# Substitutions in an antibody Fv against UPF0102 protein BR63_06075

The target is UPF0102 protein BR63_06075 from Bacillota: MDRKRMGQVAEEAAVHYLKHQGYQILERNYRSPLGEIDIIAEDRNTLVFIEVRSRQGTRFGLPQETVNWAKQQKVKRIATHYLKTKNAWKKACRFDVVGILFNEEGEVKSLELIRDAF

The starting Fv, numbered sequentially along its heavy (H:) and light (L:) chains, is: VH: EVQLVQSGAEVKKPGASVKVSCKASGYTFTDHYMHWVRQAPGQGLEWIGGINLKRGRTKYRQKFQGRVTMTADTSTSTVYMELSSLRSEDTAVYYCARDKPPSAPYLTRRALDVWGQGTLVTVSS VL: DVQVTQSPSSLSASVGDRVTITCRSSQSTGKIIKLVTISWYLHKPGKAPQLLIYEDTNRASGVPDRFSGSGSGTDFTLTISSLQPEDFATYYCMQSWDGSLTFGQGTKVEIK

Predicted structure:
Amino acid sequence: MDRKRMGQVAEEAAVHYLKHQGYQILERNYRSPLGEIDIIAEDRNTLVFIEVRSRQGTRFGLPQETVNWAKQQKVKRIATHYLKTKNAWKKACRFDVVGILFNEEGEVKSLELIRDAF
Amino acid sequence: EVQLVQSGAEVKKPGASVKVSCKASGYTFTDHYMHWVRQAPGQGLEWIGGINLKRGRTKYRQKFQGRVTMTADTSTSTVYMELSSLRSEDTAVYYCARDKPPSAPYLTRRALDVWGQGTLVTVSS
Amino acid sequence: DVQVTQSPSSLSASVGDRVTITCRSSQSTGKIIKLVTISWYLHKPGKAPQLLIYEDTNRASGVPDRFSGSGSGTDFTLTISSLQPEDFATYYCMQSWDGSLTFGQGTKVEIK
């Protein structure tokens, strides 16, 4: 499975699971002059900015290595821009990570949701 | 019309082997996995294993590992299941069943939408 | 291995009754969520099993709308809203994960 296809399927899997967990999806692939956020959602009264990561294989990945400090800071800056643009700066906000593991057949095998990951 | 037609009933002695065939028609044979499921008298349904017909990969339930072999002949659209070292508890109706592909690419779901008529295998001394 | 538990093992009901059957899949105790789905089957003696519900809630083609599936995560339910004479049978849930399939032990629905 190529990386672009894998990323698209992983985002679909993440959206499906987040809705199942009660998240209300607000934006997908939010683009700004500062960059992109994969998913923006609401979990009850908390605005959640979500990064989706994926791997293929028979073992679980190490998602902390795929969301490095620079990426975390970039996502925080984009989130600040979003809050100002939507006049939502008073809402509680959170940054979550969803990790997706694909098997050798290219099917989604497992998912890890890390709430308040950074 | 999608159909799965299985070979006829078999009577075997303990220690023998049995090979059941399942001929598919009415669809593109390699677009679906094929599974084998059995039901012993008074028991529930039990998955034996499955075969990815496009890649030729098999997956067997652990309890059958080493006794079962699943193969296919794409030229005749036929899947085979061979079970060796038969015991009396292997007496059952054996079904082939076609998988239903998932409705979305992020799903790994397999449901069995088309079933063969079943093949009774009786193991008795 | 992921396990599935079906209940009840049997039930007695009359034509017109509402019947519910439950299926519970095991889940990881850690952070890792195994993504499983449930399908439901009807099986009568001498007949091949018949798919009723796939992907938790979707009714298979030709299945009457009195059959519905619900639930998510680990708890799933098959409901027959008004039992008909042809519905007395054994019902199975089946779980699929990573290419492996696991049937529940079955629920026999008998005439009262």
């Amino acid at each position: 499975m190529d990386r672009k296809r894998m990323g698209q399927v992983a985002e679909e899997a993440a959206v499906h699971y987040l809705k199942h967990q009660g998240y209300q999806i607000l934006e997908r692939n939010y683009r700004s002059p500062l960059g992109e956020i994969d998913i923006i959602a609401e979990d009850r009264n908390t605005l959640v900015f979500i990064e989706v990561r994926s791997r293929q294989g028979t073992r679980f990945g190490l998602p902390q290595e795929t969301v490095n400090w620079a990426k975390q800071q970039k996502v925080k800056r984009i989130a600040t821009h979003y809050l100002k643009t939507k006049n939502a700066w008073k809402k509680a906000c959170r940054f979550d990570v969803v990790g997706i593991l694909f098997n050798e057949e290219g099917e989604v095998k497992s998912l890890e949701l890390i709430r308040d990951a950074f | 019309e999608v159909q799965l037609v299985q070979s006829g009933a078999e009577v075997k002695k303990p220690g023998a082997s049995v090979k059941v065939s399942c001929k598919a028609s009415g669809y593109t044979f390699t677009d679906h996995y094929m599974h084998w499921v059995r039901q012993a008298p008074g028991q529930g349904l039990e998955w034996i294993g499955g075969i990815n017909l496009k890649r030729g990969r098999t997956k067997y339930r652990q309890k059958f590992q080493g006794r079962v072999t699943m193969t296919a002949d794409t030229s005749t659209s036929t899947v085979y299941m061979e079970l060796s070292s038969l015991r009396s508890e292997d007496t059952a109706v054996y079904y082939c069943a076609r998988d239903k592909p998932p409705s979305a690419p992020y799903l790994t779901r397999r449901a069995l939408d088309v079933w063969g008529q079943g093949t009774l295998v009786t193991v008795s001394s | 291995d992921v396990q599935v538990t079906q209940s009840p093992s049997s039930l007695s009901a009359s034509v017109g009754d509402r019947v519910t059957i439950t299926c519970r899949s095991s889940q990881s105790t850690g952070k890792i969520i195994k993504l499983v789905t449930i399908s439901w089957y009807l099986h009568k003696p001498g007949k091949a099993p018949q798919l009723l519900i796939y992907e938790d809630t979707n009714r298979a083609s030709g299945v009457p709308d009195r059959f519905s599936g619900s639930g998510s995560g680990t708890d799933f339910t098959l409901t027959i809203s008004s039992l008909q004479p042809e519905d007395f049978a054994t019902y199975y849930c089946m779980q699929s994960w990573d290419g492996s399939l696991t049937f529940g032990q079955g629920t026999k629905v008998e005439i009262k």

All structures and binding outcomes here are computed predictions, not laboratory measurements.

## CDR-H3 and the target loop around E107

The first mutant changes R to H at position 110 of the heavy chain, in CDR-H3. H:R110 forms a salt bridge with target E107. With this substitution in place, the binder is predicted to match the running best, which remains the starting design.

H:H110 makes no lasting contact, and nearby H:T108 loses both its packing and its hydrogen bond with target V108. The contacts do not explain why these losses cost so little, but the salt bridge seems dispensable.

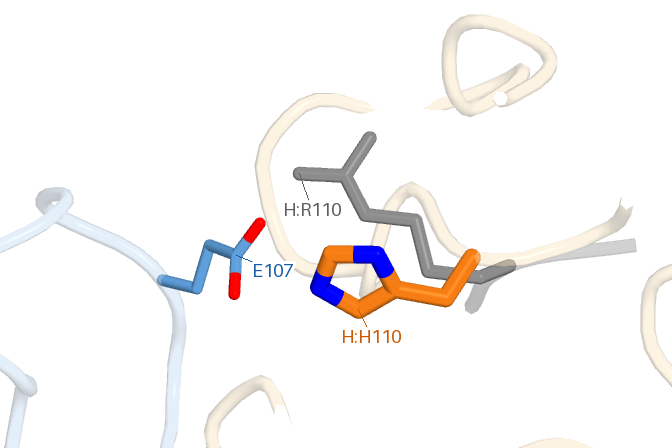
R to H at H:110 near target E107, with the old side chain in gray, the new one in orange and the target in blue. Here and below, any dashes link polar atoms that lie close in one sampled model; the text counts only contacts that most of the models share.

The next substitution is T to L at position 108 of the same loop. H:T108 rests against target E107 and V108 and hydrogen-bonds to the V108 backbone. Under this change, predicted binding is worse, and threonine stays.

The mutant has no reliable pose to inspect. Leucine is larger and has no hydroxyl, so it may be a poor fit where threonine lies close to the target backbone.

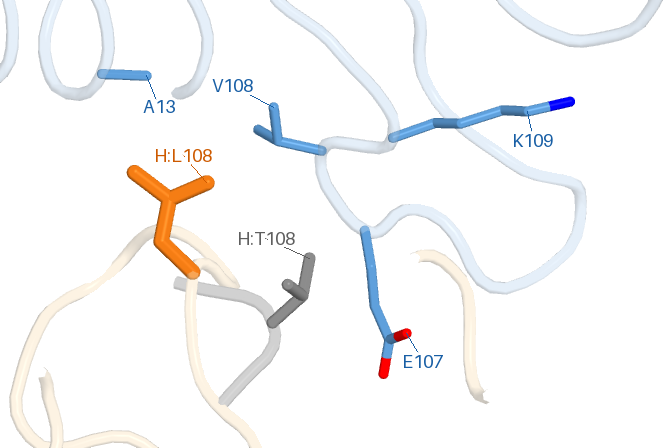
T to L at H:108, with target A13, E107, V108 and K109.

## CDR-L1 and the target strand at L111

In CDR-L1, a mutant changes I to M at position 33. L:I33 contacts target Y17, and its backbone hydrogen-bonds to that of target L111. Against the target, the methionine form is predicted to perform worse than the running best, and it is set aside.

Its placement is too uncertain to give contacts. Methionine can make the same backbone bond, but β-branched isoleucine may better support the extended shape needed to pair with a strand.

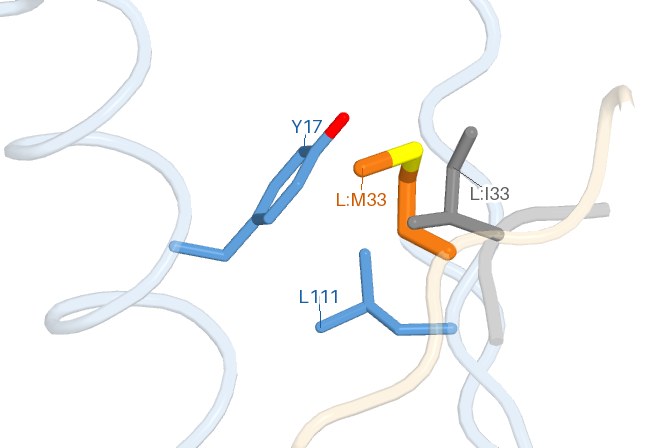
I to M at L:33, with target Y17 and L111.

Further along CDR-L1 comes L to Y at position 35. L:L35 lies against target V108 and L111. The prediction flags a possible affinity gain, and this mutant becomes the running best.

The binder shifts on the target. L:Y35 hydrogen-bonds to target H16, contacts target Y17 and L111, and pairs its backbone with that of L111. Meanwhile, H:Y33 loses its hydrogen bond to target E105. Tyrosine's ring and polar tip plausibly let one residue engage both helix and strand, though the new pose may contribute as well.

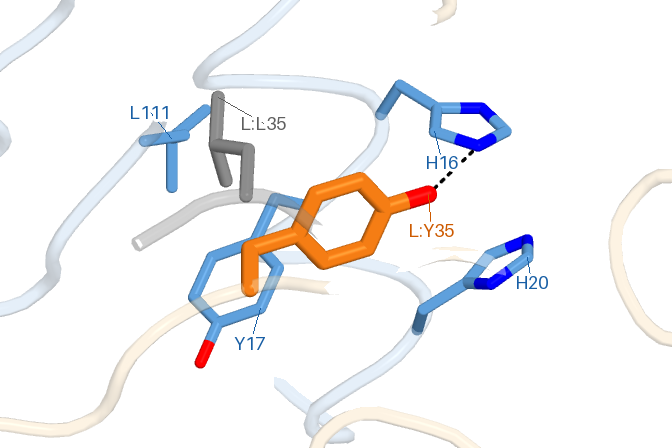
L to Y at L:35, with the old binder laid onto the new pose and target H16, Y17, H20 and L111 drawn.

## CDR-H1 and the middle of CDR-H3

With L:Y35 carried forward, the next mutant changes Y to H at position 33 of the heavy chain, in CDR-H1. In the shifted pose, H:Y33 hydrogen-bonds to target E107. Modelled binding under this substitution is impaired, so tyrosine is kept.

No dependable pose emerges. Histidine can also donate a hydrogen bond, but it may lack the reach or packing surface of tyrosine.

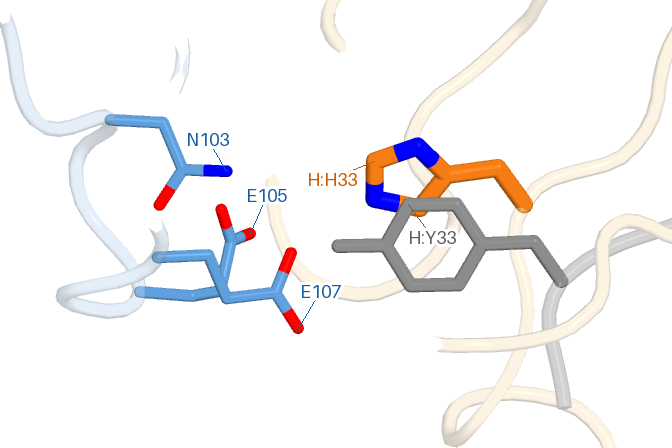
Y to H at H:33, with target N103, E105 and E107.

In CDR-H3, the substitution L to Y at position 107 replaces a leucine that leans on target H16. With H:Y107 in place, the binder appears in the prediction to match the running best, and the change is not adopted.

Tyrosine still touches target H16. Elsewhere, H:R55 gains a salt bridge to target E104 and H:P102 meets target E107, while H:R57 loses its salt bridge to target E105. These changes may offset one another, and the larger ring finds no new partner.

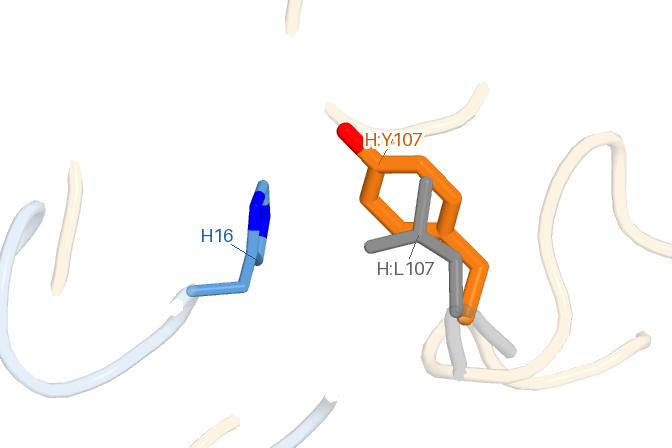
L to Y at H:107, with target H16.

Another CDR-H3 mutant changes P to F at position 105. H:P105 only grazes target R5, V9 and V108. Under this substitution, computed binding is worse, and proline remains.

The new contacts cannot be assigned with confidence. Proline restricts the backbone, so it may matter for loop shape, or there may be too little room for a phenyl ring.

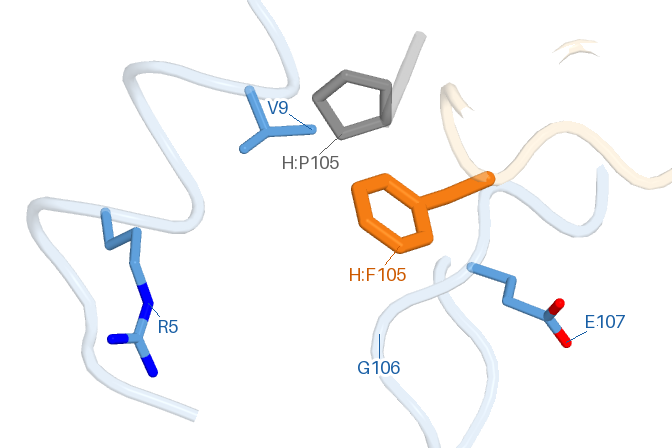
P to F at H:105, with target R5, V9, G106 and E107.

Back in CDR-H1, Y to R at position 33 again replaces H:Y33, the hydrogen-bond partner of target E107. Against the target, the arginine form is expected to perform far worse than the running best, and it is dropped.

This mutant also lacks a trustworthy pose. A positive charge looks well suited to an acidic loop, yet both arginine and histidine fall short. That suggests the site depends on tyrosine's particular shape and hydroxyl position.

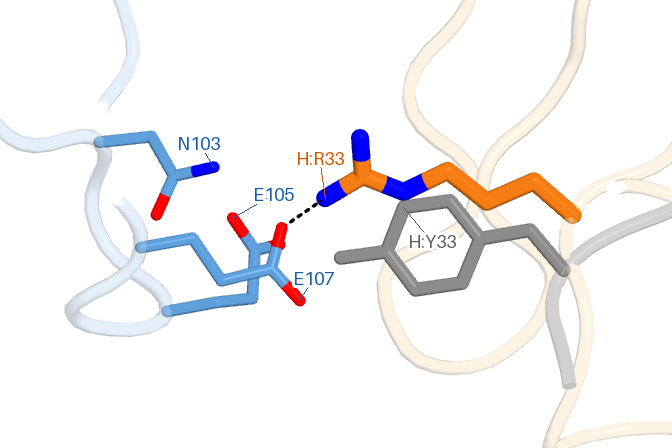
Y to R at H:33, with target N103, E105 and E107.

## CDR-L3 along the target strand

In CDR-L3, a mutant changes W to H at position 97. L:W97 lies across target S110, L111 and E112. The prediction flags a possible large loss of affinity, so tryptophan stays.

The mutant cannot be placed reliably. Histidine's smaller, more polar ring probably cannot cover the stretch of strand that the indole does.

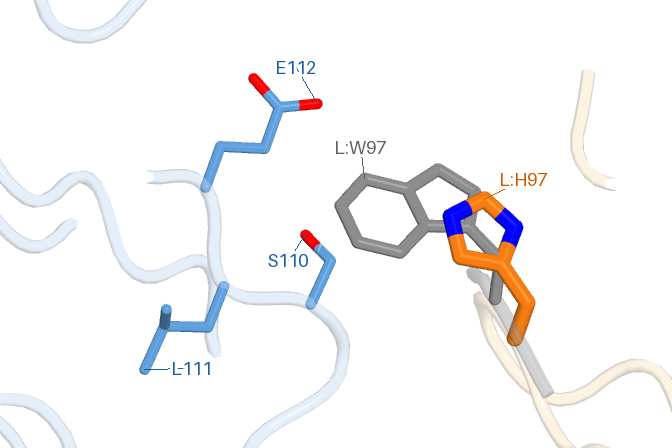
W to H at L:97, with target S110, L111 and E112.

## CDR-H3 and CDR-L1 around target Y17 and E107

The substitution T to L at position 108 of the heavy chain now returns, this time alongside L:Y35. Here H:T108 touches target V108 without hydrogen-bonding to it. Predicted binding under the substitution is improved, and the mutant becomes the running best.

H:L108 nestles against target Y17, V108 and S110, and its backbone hydrogen-bonds to Y17. H:R57 loses its salt bridge to target E105. The likely reason for the reversal is the shifted pose, in which threonine has no hydrogen bond to give up and leucine can reach more surface. A substitution rejected in one pose can be worth retesting in another.

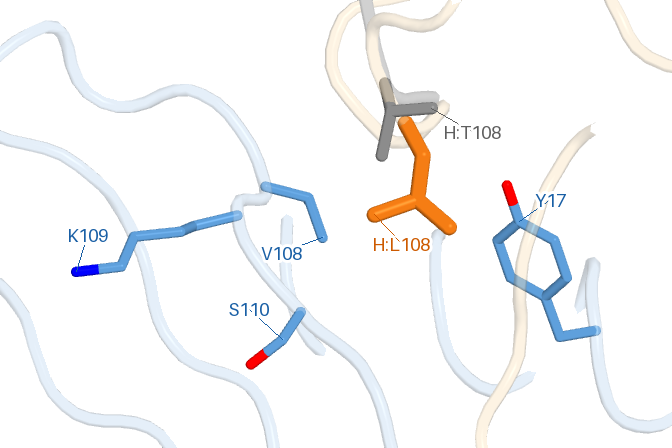
T to L at H:108, with target Y17, V108, K109 and S110.

Building on L:Y35 and H:L108, the next mutant changes R to G at position 109 in CDR-H3. H:R109 forms a salt bridge with target E107. With glycine in place, the binder is predicted to outbind the running best, and it takes over that role.

H:G109 has no persistent target contact. L:Y35 gains a hydrogen bond to target Q21, while H:R55 loses its packing against target E105. Glycine may relieve backbone strain, or it may ease charge crowding beside H:R110. The contacts alone do not settle the cause.

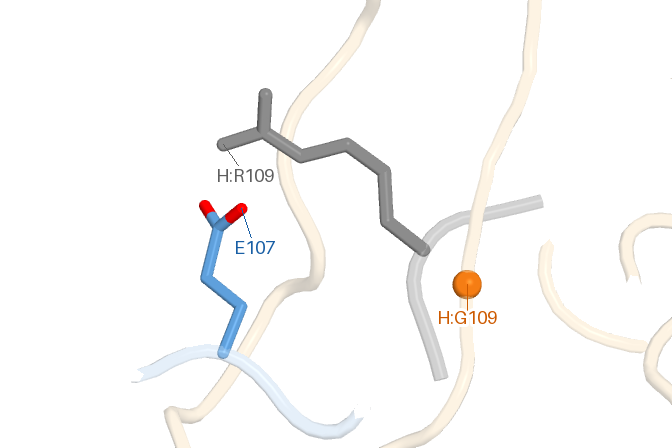
R to G at H:109, with target E107.

With H:G109 also carried forward, a CDR-L1 mutant changes T to R at position 37. L:T37 just brushes target Y17. Under this substitution, modelled binding is worse, and threonine is retained.

L:R37 hydrogen-bonds to target H16, H:R55 regains its packing with target E105, and L:I32 meets target E112. However, H:L108 loses both its hydrogen bond and its packing with target Y17, and L:I33 parts from target Q21. The long arginine seems to disturb helix contacts worth more than those it adds.

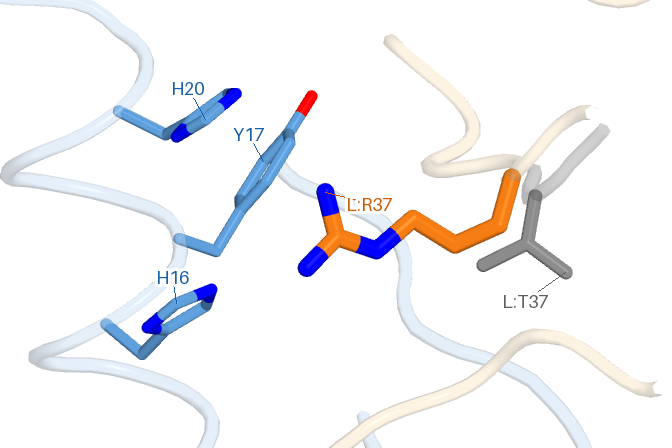
T to R at L:37, with target H16, Y17 and H20.

In CDR-H3, the next substitution is L to I at position 108. H:L108 touches target Y17, V108 and S110, and its backbone hydrogen-bonds to Y17. Against the target, the isoleucine form is predicted to perform on a par with the running best, so leucine stays.

H:I108 keeps the hydrogen bond and the contacts with target Y17 and V108, and trades target S110 for L111. L:Y35 loses its hydrogen bond to target Q21. In this pose, the site seems to accept either branched hydrocarbon.

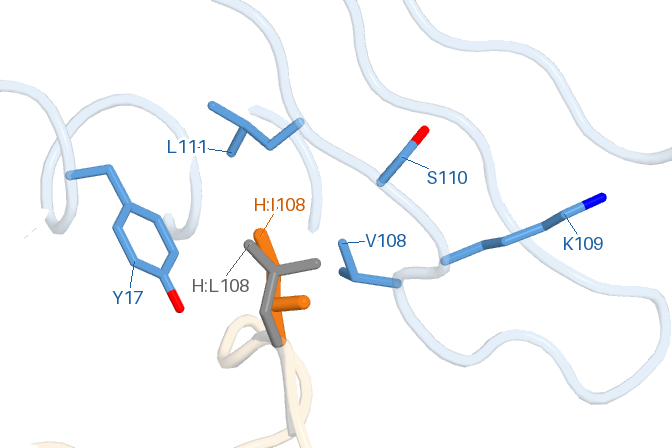
L to I at H:108, with target Y17, V108, K109, S110 and L111.

Near the start of CDR-H3, a mutant changes P to F at position 101. H:P101 makes only glancing contact with target E107. Here the prediction flags a possible large drop in affinity, and the running best is unchanged.

There is no reliable structure to explain the result. As at H:105, a proline with little direct contact may be shaping the loop, or phenylalanine may be too bulky.

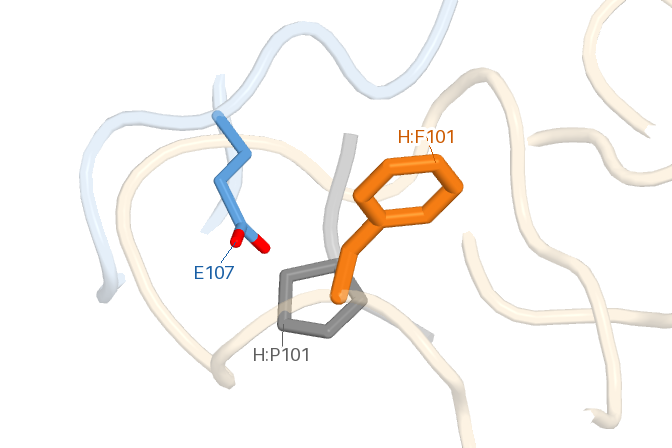
P to F at H:101, with the mutant laid onto the earlier design's pose and target E107 drawn.

Toward the other end of the loop comes R to K at position 110, where H:R110 still forms its salt bridge with target E107. Computed binding under this substitution is preserved, and arginine is kept.

H:K110 makes the same salt bridge, as suits another long, positive side chain. Since histidine is tolerated in the starting design without that bridge, the position may simply be permissive.

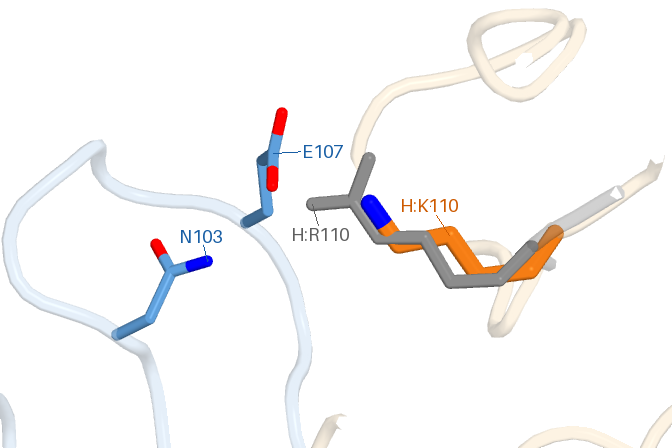
R to K at H:110, with target N103 and E107.

## The whole interface

The best design overall combines L to Y at position 35 of the light chain with T to L at position 108 and R to G at position 109 of the heavy chain. It is predicted to bind far better than the starting design, and its modelled interface is moderately confident.

Its sequence is: VH: EVQLVQSGAEVKKPGASVKVSCKASGYTFTDHYMHWVRQAPGQGLEWIGGINLKRGRTKYRQKFQGRVTMTADTSTSTVYMELSSLRSEDTAVYYCARDKPPSAPYLLGRALDVWGQGTLVTVSS VL: DVQVTQSPSSLSASVGDRVTITCRSSQSTGKIIKYVTISWYLHKPGKAPQLLIYEDTNRASGVPDRFSGSGSGTDFTLTISSLQPEDFATYYCMQSWDGSLTFGQGTKVEIK

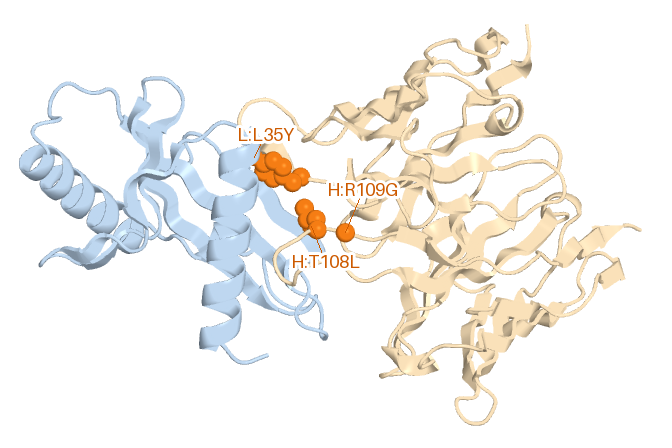
The whole final complex, with the target in pale blue, the binder in pale orange and the side chains that differ from the start as orange spheres.

The predictions favor a binder that follows the target strand beginning at K109 while covering the helix around target Y17. The light chain supplies backbone pairing through L:K31, L:I33, L:Y35 and L:D98. Its preferred side chains are a tyrosine at L:35 spanning helix and strand, a β-branched isoleucine at L:33 and a broad tryptophan at L:97. Once L:Y35 is present, H:108 favors leucine or isoleucine between target Y17 and V108. H:Y106 and H:L107 also cover the helix, and the latter can equally be tyrosine.

At the target's acidic loop of E104, E105 and E107, the modelled binder uses H:Y33, H:N52, H:R55, H:R57 and H:R110. More positive charge is not automatically better there: the predictions prefer tyrosine to arginine at H:33 and glycine to arginine at H:109, while H:110 is tolerant.

The predictions argue against histidine at H:33 or L:97, methionine at L:33 in the starting pose, and large side chains at the lightly contacting H:P101, H:P105 and L:T37. On this target, a residue that makes little contact does not necessarily mark room to fill.